Student: An exposed tryptophan sits on a loop of bacterial thioredoxin, our target. How does the starting minibinder meet the surface around it?

Target sequence: MNEITDNTYKDELAVIQPVILDFWAPWCQPCHAIAPVVEAIAAKYQDRIKICKVNADDNPLLTVKYDVRGLPTLILIKNSRAIDRRVGLVSQTHIESMIDHHSPTAALDEVTHAI

Starting binder sequence: GAFEEAKEAFRALARQPGGLEVARRFKREVKEALGKAKSLEESQRSAQRIADRIQDEIPEELKVPFTILRFAVKKLLAQGGAEEVLQAADEALN

This is the structural model for those sequences.
Amino acid sequence: MNEITDNTYKDELAVIQPVILDFWAPWCQPCHAIAPVVEAIAAKYQDRIKICKVNADDNPLLTVKYDVRGLPTLILIKNSRAIDRRVGLVSQTHIESMIDHHSPTAALDEVTHAI
Amino acid sequence: GAFEEAKEAFRALARQPGGLEVARRFKREVKEALGKAKSLEESQRSAQRIADRIQDEIPEELKVPFTILRFAVKKLLAQGGAEEVLQAADEALN
């Protein structure tokens, strides 16, 4: 999975597919717990989304830009705009619901979670 | 380590125009909350609520240094506990 920084994000986010930003830090225990779930989603959605990791310790501009206040935070970006997010240790089903709700392929179009 | 990172985060915020008052406010409110907390989980939740409130109230130019500080404090609280957070703040701001 791509790692992006305060210096590289403009180029990395200039893509056609939706992007998930995974904000994490080495000291964040729930971040390590969600990592296998994010890997499974990356494999399942390989051609439909781009998943990028942001180390919040090293990238405060991105952290402020997306108003990230807790870790882990997954932010869904489409057309260069943050359109949804999940904060904390959330299930694979909840992350997939977020992706599928905003998917142009109409995979699952049922659940809207409060922002 | 986490202690030195927290000290530097307090100092970096304090050096910004208007930042010293924000840093002292954060120290004061966290000290009060951590004195009342009865668990690490309660300490983390209280520090989070205080940080969220301050983040909403400060000017844009202080948001990056405050974000660095709030995550450094969260890290130190998880690894060293409340006493080390308060010690780092005392050493940085005195």
């Amino acid at each position: 999975m791509n790692e992006i920084t305060d210096n590289t994000y403009k180029d990395e986010l200039a893509v056609i597919q939706p992007v998930i930003l995974d904000f994490w830090a080495p000291w964040c225990q729930p971040c390590h717990a969600i990592a296998p779930v994010v890997e499974a989603i990356a494999a399942k959605y390989q051609d439909r989304i781009k998943i990028c990791k942001v180390n919040a310790d090293d990238n405060p501009l991105l952290t402020v830009k997306y108003d990230v206040r807790g870790l882990p935070t997954l932010i869904l970006i489409k057309n260069s705009r943050a359109i949804d997010r999940r904060v904390g240790l959330v299930s694979q089903t909840h992350i997939e619901s977020m992706i599928d709700h905003h998917s142009p392929t109409a995979a699952l179009d049922e659940v809207t979670h409060a922002i | 380590g986490a202690f030195e990172e927290a000290k530097e985060a307090f100092r970096a915020l304090a050096r910004q125009p208007g930042g010293l008052e924000v840093a002292r406010r954060f120290k004061r409110e966290v000290k009060e909350a951590l004195g009342k907390a009865k668990s690490l989980e309660e300490s983390q939740r209280s520090a989070q609520r205080i940080a969220d409130r301050i983040q909403d109230e400060i000017p844009e130019e202080l948001k990056v240094p405050f974000t660095i500080l709030r995550f450094a404090v969260k890290k130190l609280l998880a690894q060293g506990g409340a006493e080390e957070v308060l010690q780092a703040a005392d050493e940085a701001l005195n």

Tutor: Every structure and effect on binding here is a computed estimate, plausible perhaps, but not measured. That tryptophan is the target's Trp27, and Phe71, Lys74 and Lys75 of the binder's fourth helix rest against it. Earlier in that helix, binder Val64, Thr67 and Ile68 cover a helical patch made of target Pro60, Leu61, Thr63 and Val64. Note that each chain has a Val64. From the binder's third helix, Gln48, Asp52, Gln55 and Asp56 meet Arg69 on a target loop.

Student: Call the best design so far the template. Is it true that R25E/D56E would leave its binding unaffected?

Tutor: No, predicted binding drops. Binder Asp56 forms a salt bridge with target Arg69, and the longer glutamate keeps it while also lying against the arginine. Binder position 25, in the second helix, has no lasting contact before or after. The contacts don't explain the loss, and neither edit can be blamed alone.

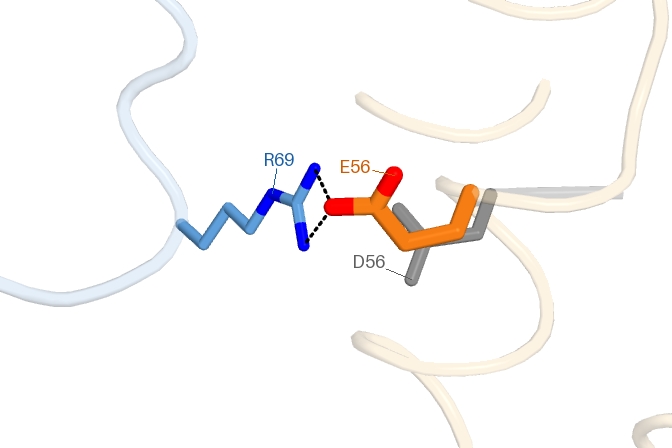
D56E beside target Arg69, with the old side chain in gray, the new one in orange and the target residue in blue. Each close-up shows one of several predicted models, with close polar atoms joined by dashes; the text counts only contacts that most of the models share.

Student: Does I68F leave binding intact?

Tutor: No, it is predicted to impair binding severely. Binder Ile68 sits against target Pro60, whereas the mutant has no reliable placement on the target. Both side chains are hydrophobic, so the likely trouble is shape: a broad, rigid ring may not fit where isoleucine does.

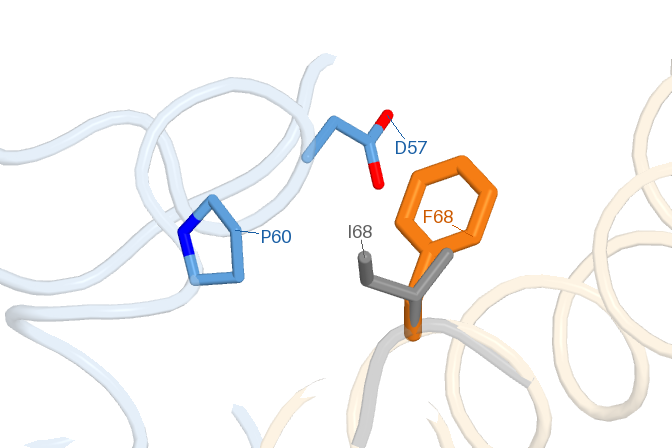
I68F laid onto the template's pose, with target Asp57 and Pro60.

Student: Compare the K63V/I68Y/F71E mutant with the template: which binds more tightly?

Tutor: The template, by a wide predicted margin. There, binder Lys63 grazes target Val64, Ile68 meets target Pro60, and Phe71 nestles among target Trp27, Thr63, Arg69 and Leu71. How the mutant would sit is uncertain. Burying a carboxylate in place of that phenyl ring is probably costly, and position 68 again receives an aromatic ring, but these effects can't be separated.

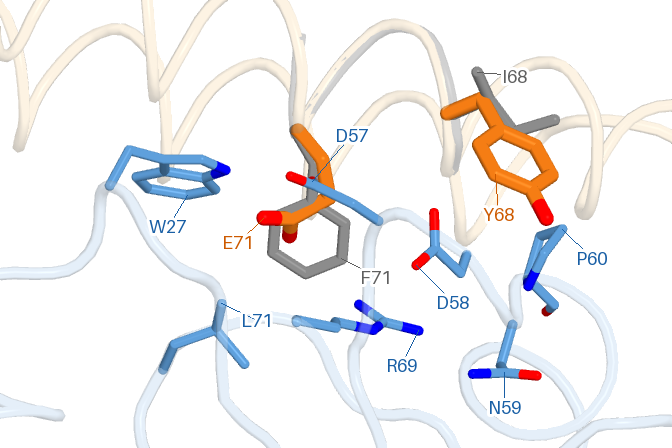
F71E and I68Y laid onto the template's pose, with target residues including Trp27, Pro60, Arg69 and Leu71.

Student: What verdict would you give K75L?

Tutor: Unfavourable; predicted binding falls sharply. Binder Lys75 lies against target Trp27, and with leucine no dependable complex emerges. Lysine offers an indole ring both a long, flexible hydrocarbon stem and a positive charge, so a shorter, branched, neutral side chain may be a poor substitute.

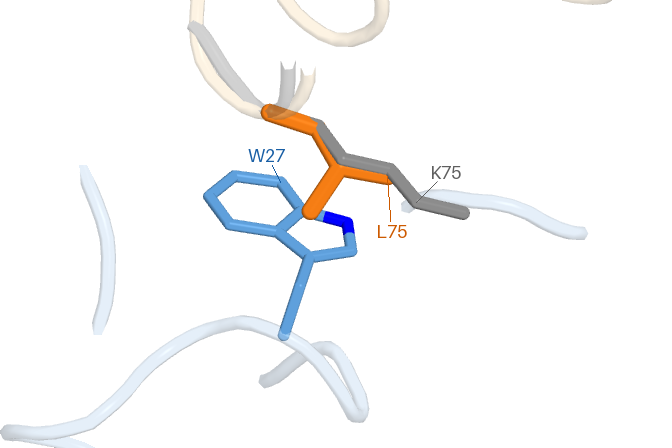
K75L laid onto the template's pose, beside target Trp27.

Student: Is it true that Q48W/D52R/V64F would leave binding unaffected?

Tutor: No, binding is expected to drop steeply, and the mutant's position is unresolved. In the template, binder Gln48 hydrogen-bonds to the backbone of target Arg69, and the backbone of binder Asp52 bonds to that same arginine. Binder Val64 fits against target Pro60, Leu61 and Val64. Two bulky rings could crowd the interface, and the new arginine could repel the target's, though no single cause is isolated.

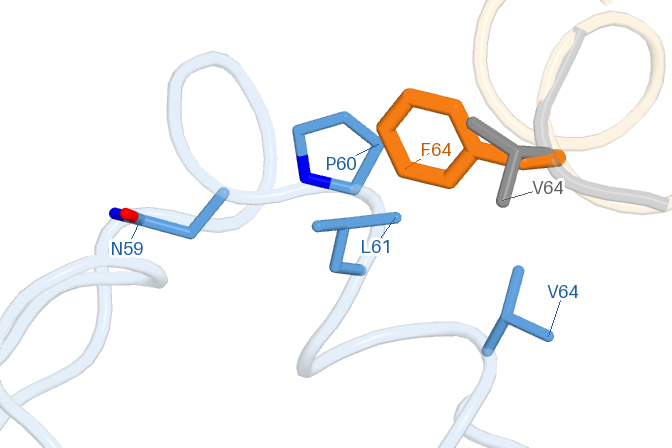
V64F laid onto the template's pose, with target Asn59, Pro60, Leu61 and Val64.

Student: Does Q48E leave binding intact?

Tutor: Yes, predicted binding is essentially untouched. Binder Glu48 gives up the hydrogen bond to the backbone of target Arg69 and only brushes that residue, while binder Asp52 gains a salt bridge to it. The loss and gain may cancel. The edit is not kept.

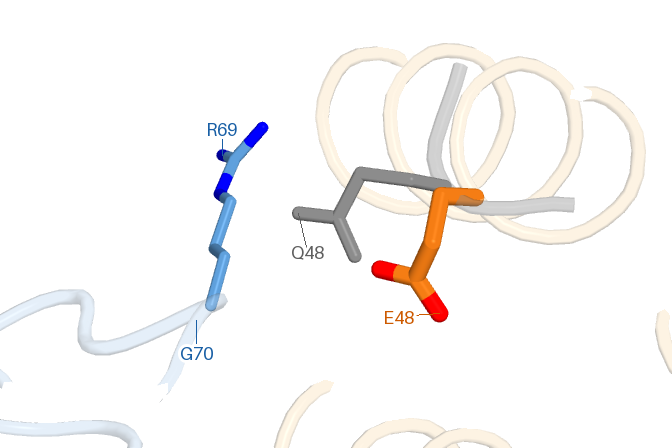
Q48E beside target Arg69 and Gly70.

Student: Between the F71L mutant and the template, which binds more tightly?

Tutor: The template is predicted to bind far more tightly. Binder Phe71 spans target Trp27, Thr63, Arg69 and Leu71, linking the different parts of the site, and the leucine mutant cannot be placed with confidence. Since this is a lone edit, it suggests that hydrophobicity is not enough here and that the ring's reach and flat face matter.

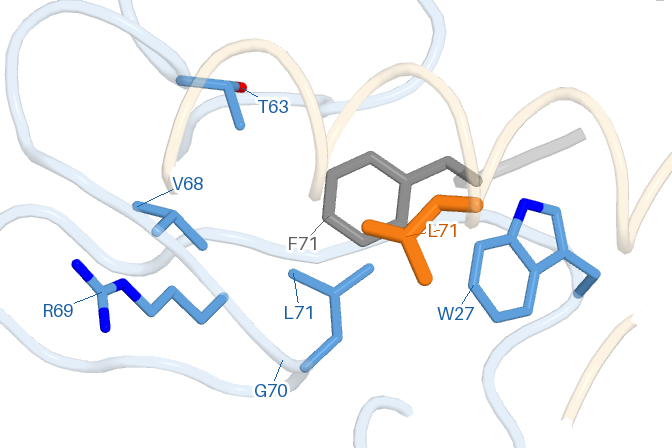
F71L among target Trp27, Thr63, Val68, Arg69, Gly70 and Leu71.

Student: What is your verdict on K74V/K75V?

Tutor: Unfavourable; computed binding goes down. Both valines still touch target Trp27, as the lysines do, but binder Val64 loses target Leu61 and binder Phe71 loses target Leu71. Perhaps the helix shifts to bring the shorter side chains to the tryptophan. Valine also tends to suit helices less well than lysine.

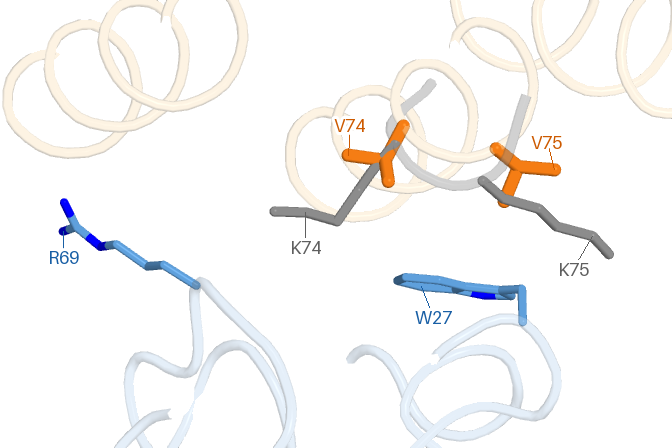
K74V and K75V with target Trp27 and Arg69.

Student: Is it true that K63L would make no difference to binding?

Tutor: No, predicted binding rises greatly. Lys63, in the binder's fourth helix, hardly reaches target Val64, whereas leucine settles against it. A nonpolar partner for that valine plausibly extends the hydrophobic interface. This mutant becomes the template.

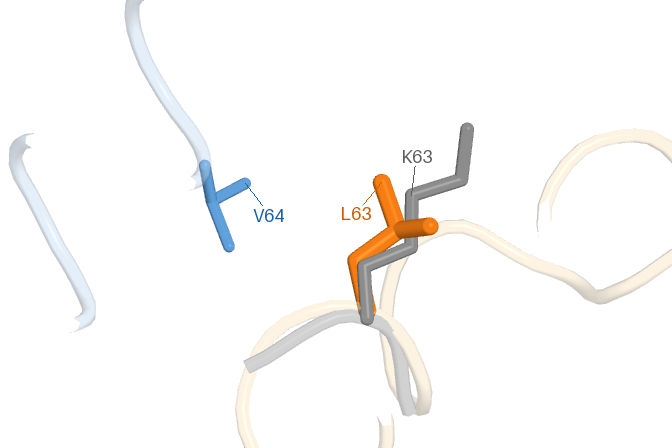
K63L beside target Val64.

Student: Does binding survive D52Y/T67W/K74L intact?

Tutor: No, it is badly impaired in the prediction, with no trustworthy arrangement of the two chains. In the template, binder Asp52 hydrogen-bonds through its backbone to target Arg69, Thr67 rests on target Thr63 and Val64, and Lys74 meets target Trp27. Tryptophan may be too large for the threonine's space, but any of the three edits could contribute.

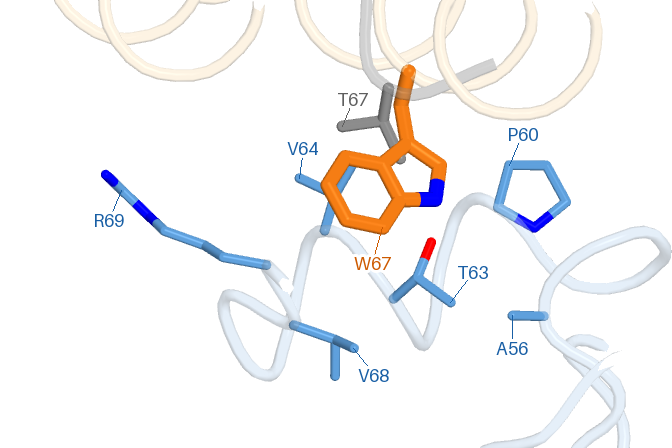
T67W among target Ala56, Pro60, Thr63, Val64, Val68 and Arg69.

Student: Compare K75I with the template: which holds the target more tightly?

Tutor: The template does, and the predicted gap is large. Binder Lys75 leans on target Trp27, while the isoleucine mutant finds no clear docking position. Leucine, isoleucine and, in a paired edit, valine have all fared worse here, which suggests that lysine's length or charge is useful beside this ring.

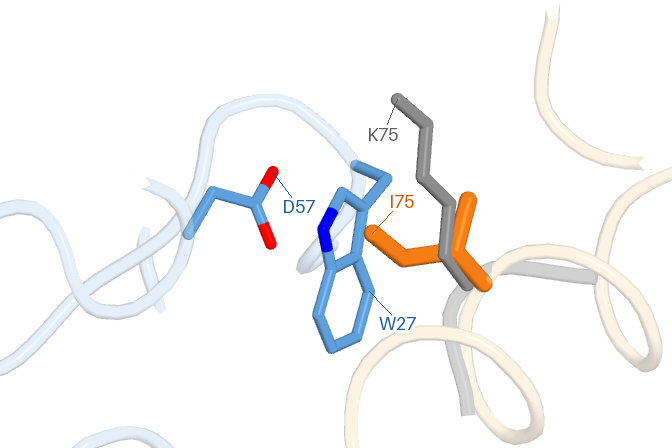
K75I laid onto the template's pose, with target Trp27 and Asp57.

Student: How would you judge R49E/Q79L/G81K?

Tutor: Favourable; predicted binding goes up. Binder position 49 is in the third helix, 79 in the fourth and 81 in a loop, and none touches the target consistently before or after. The contacts therefore offer no explanation, and no one edit earns the credit. All three join the template.

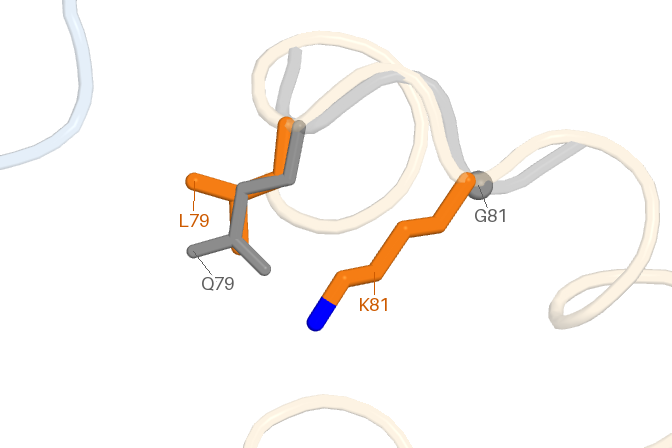
Q79L and G81K, with no target residue near enough to be drawn.

Student: Is it true that T67S/K74M would leave binding unchanged?

Tutor: No, binding is expected to rise. Binder Met74 lies against target Trp27 as the lysine does, and its flexible, sulfur-bearing chain may suit the aromatic face. Binder Ser67 only skims target Thr63 and Val64, where threonine makes fuller contact, and binder Phe71 loses a contact with target Ala56. The gain thus comes despite some lost packing and can't be assigned to either edit. Both are carried forward.

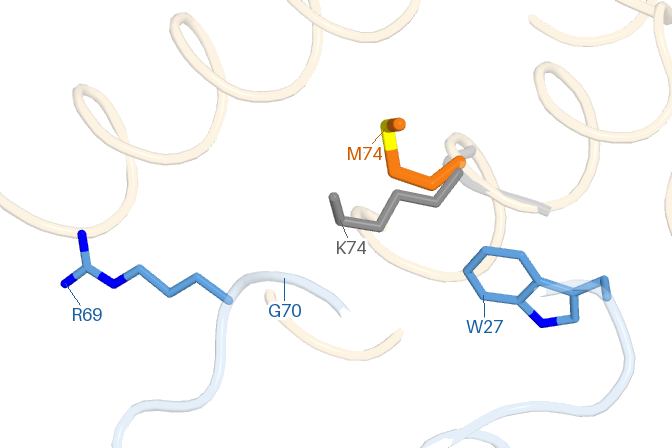
K74M with target Trp27, Arg69 and Gly70.

Student: Does L63K leave binding intact?

Tutor: No, restoring the lysine weakens predicted binding. The close fit of binder Leu63 against target Val64 dwindles to a glancing touch. This supports the value of a nonpolar contact there even with the later edits in place, and the template keeps leucine.

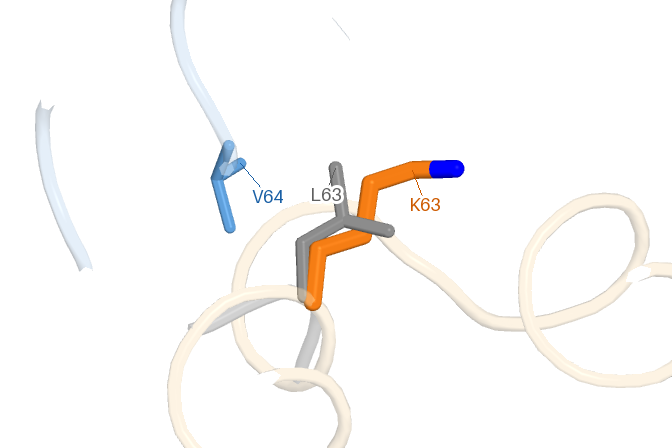
L63K beside target Val64.

Student: Which binds more tightly, the D56R mutant or the template?

Tutor: The template, by a long way in the prediction. Binder Asp56 pairs with the positive charge of target Arg69, and the mutant has no convincing bound position. Arginine removes the acid of that salt bridge and probably adds repulsion. The earlier mutant with glutamate here, which keeps the charge, suffers a smaller setback.

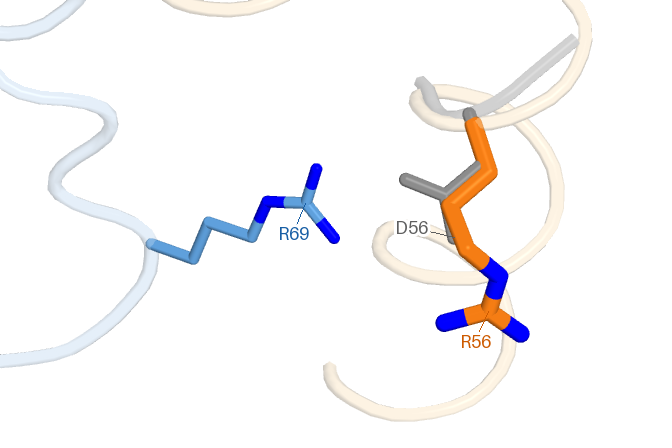
D56R beside target Arg69.

Student: What verdict would you give L63F/R70E?

Tutor: Unfavourable; modelled binding falls a long way, and the docking becomes uncertain. Binder Arg70 is close to the like charge of target Arg69, so an acid might look attractive. Yet in the template Arg70 also lies along that residue and hydrogen-bonds to its backbone, a donor role that glutamate's side chain cannot fill. Phenylalanine may also fit target Val64 less well than binder Leu63 does. Either edit, or both, could be responsible.

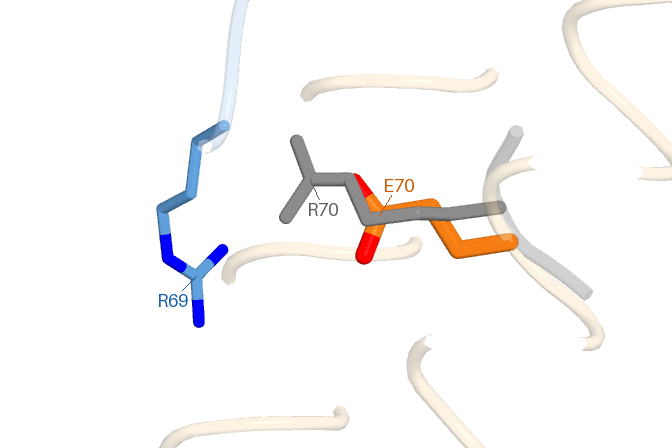
R70E beside target Arg69.

Student: Which design comes out best overall?

Tutor: The one carrying R49E/K63L/T67S/K74M/Q79L/G81K. It is predicted to bind far better than the starting design, and its interface is modelled with confidence.

Final binder sequence: GAFEEAKEAFRALARQPGGLEVARRFKREVKEALGKAKSLEESQRSAQEIADRIQDEIPEELLVPFSILRFAVMKLLALGKAEEVLQAADEALN

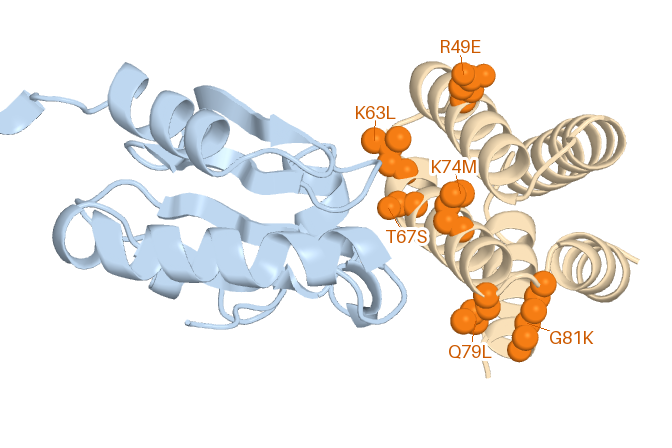
The whole final complex, with the target in pale blue, the binder in pale orange and the side chains that differ from the start as orange spheres.

Student: So what does this target want from a binder?

Tutor: The predictions favour a helix with Phe71 at its centre, reaching target Trp27, Thr63, Arg69 and Leu71. Around target Trp27 they favour long, unbranched side chains, the binder's Lys75 and Met74, with binder Ala78 also touching the ring. Met74 is supported only together with the small Ser67. Over the target's helical patch they favour modest aliphatic residues: binder Val64, Ile68 and especially Leu63, the clearest single gain. Around target Arg69 they favour keeping binder Asp52 and Asp56 for salt bridges, Gln55 for packing and Arg70 for its hydrogen bond to the backbone.

They argue against an aromatic ring at binder position 68, a smaller side chain at 71, branched hydrophobic residues at 75 and a positive charge at 56. Mutants that put large aromatics elsewhere along the interface also fare poorly, though always in company with other edits. On this surface, added hydrophobicity seems to help only where its shape fits.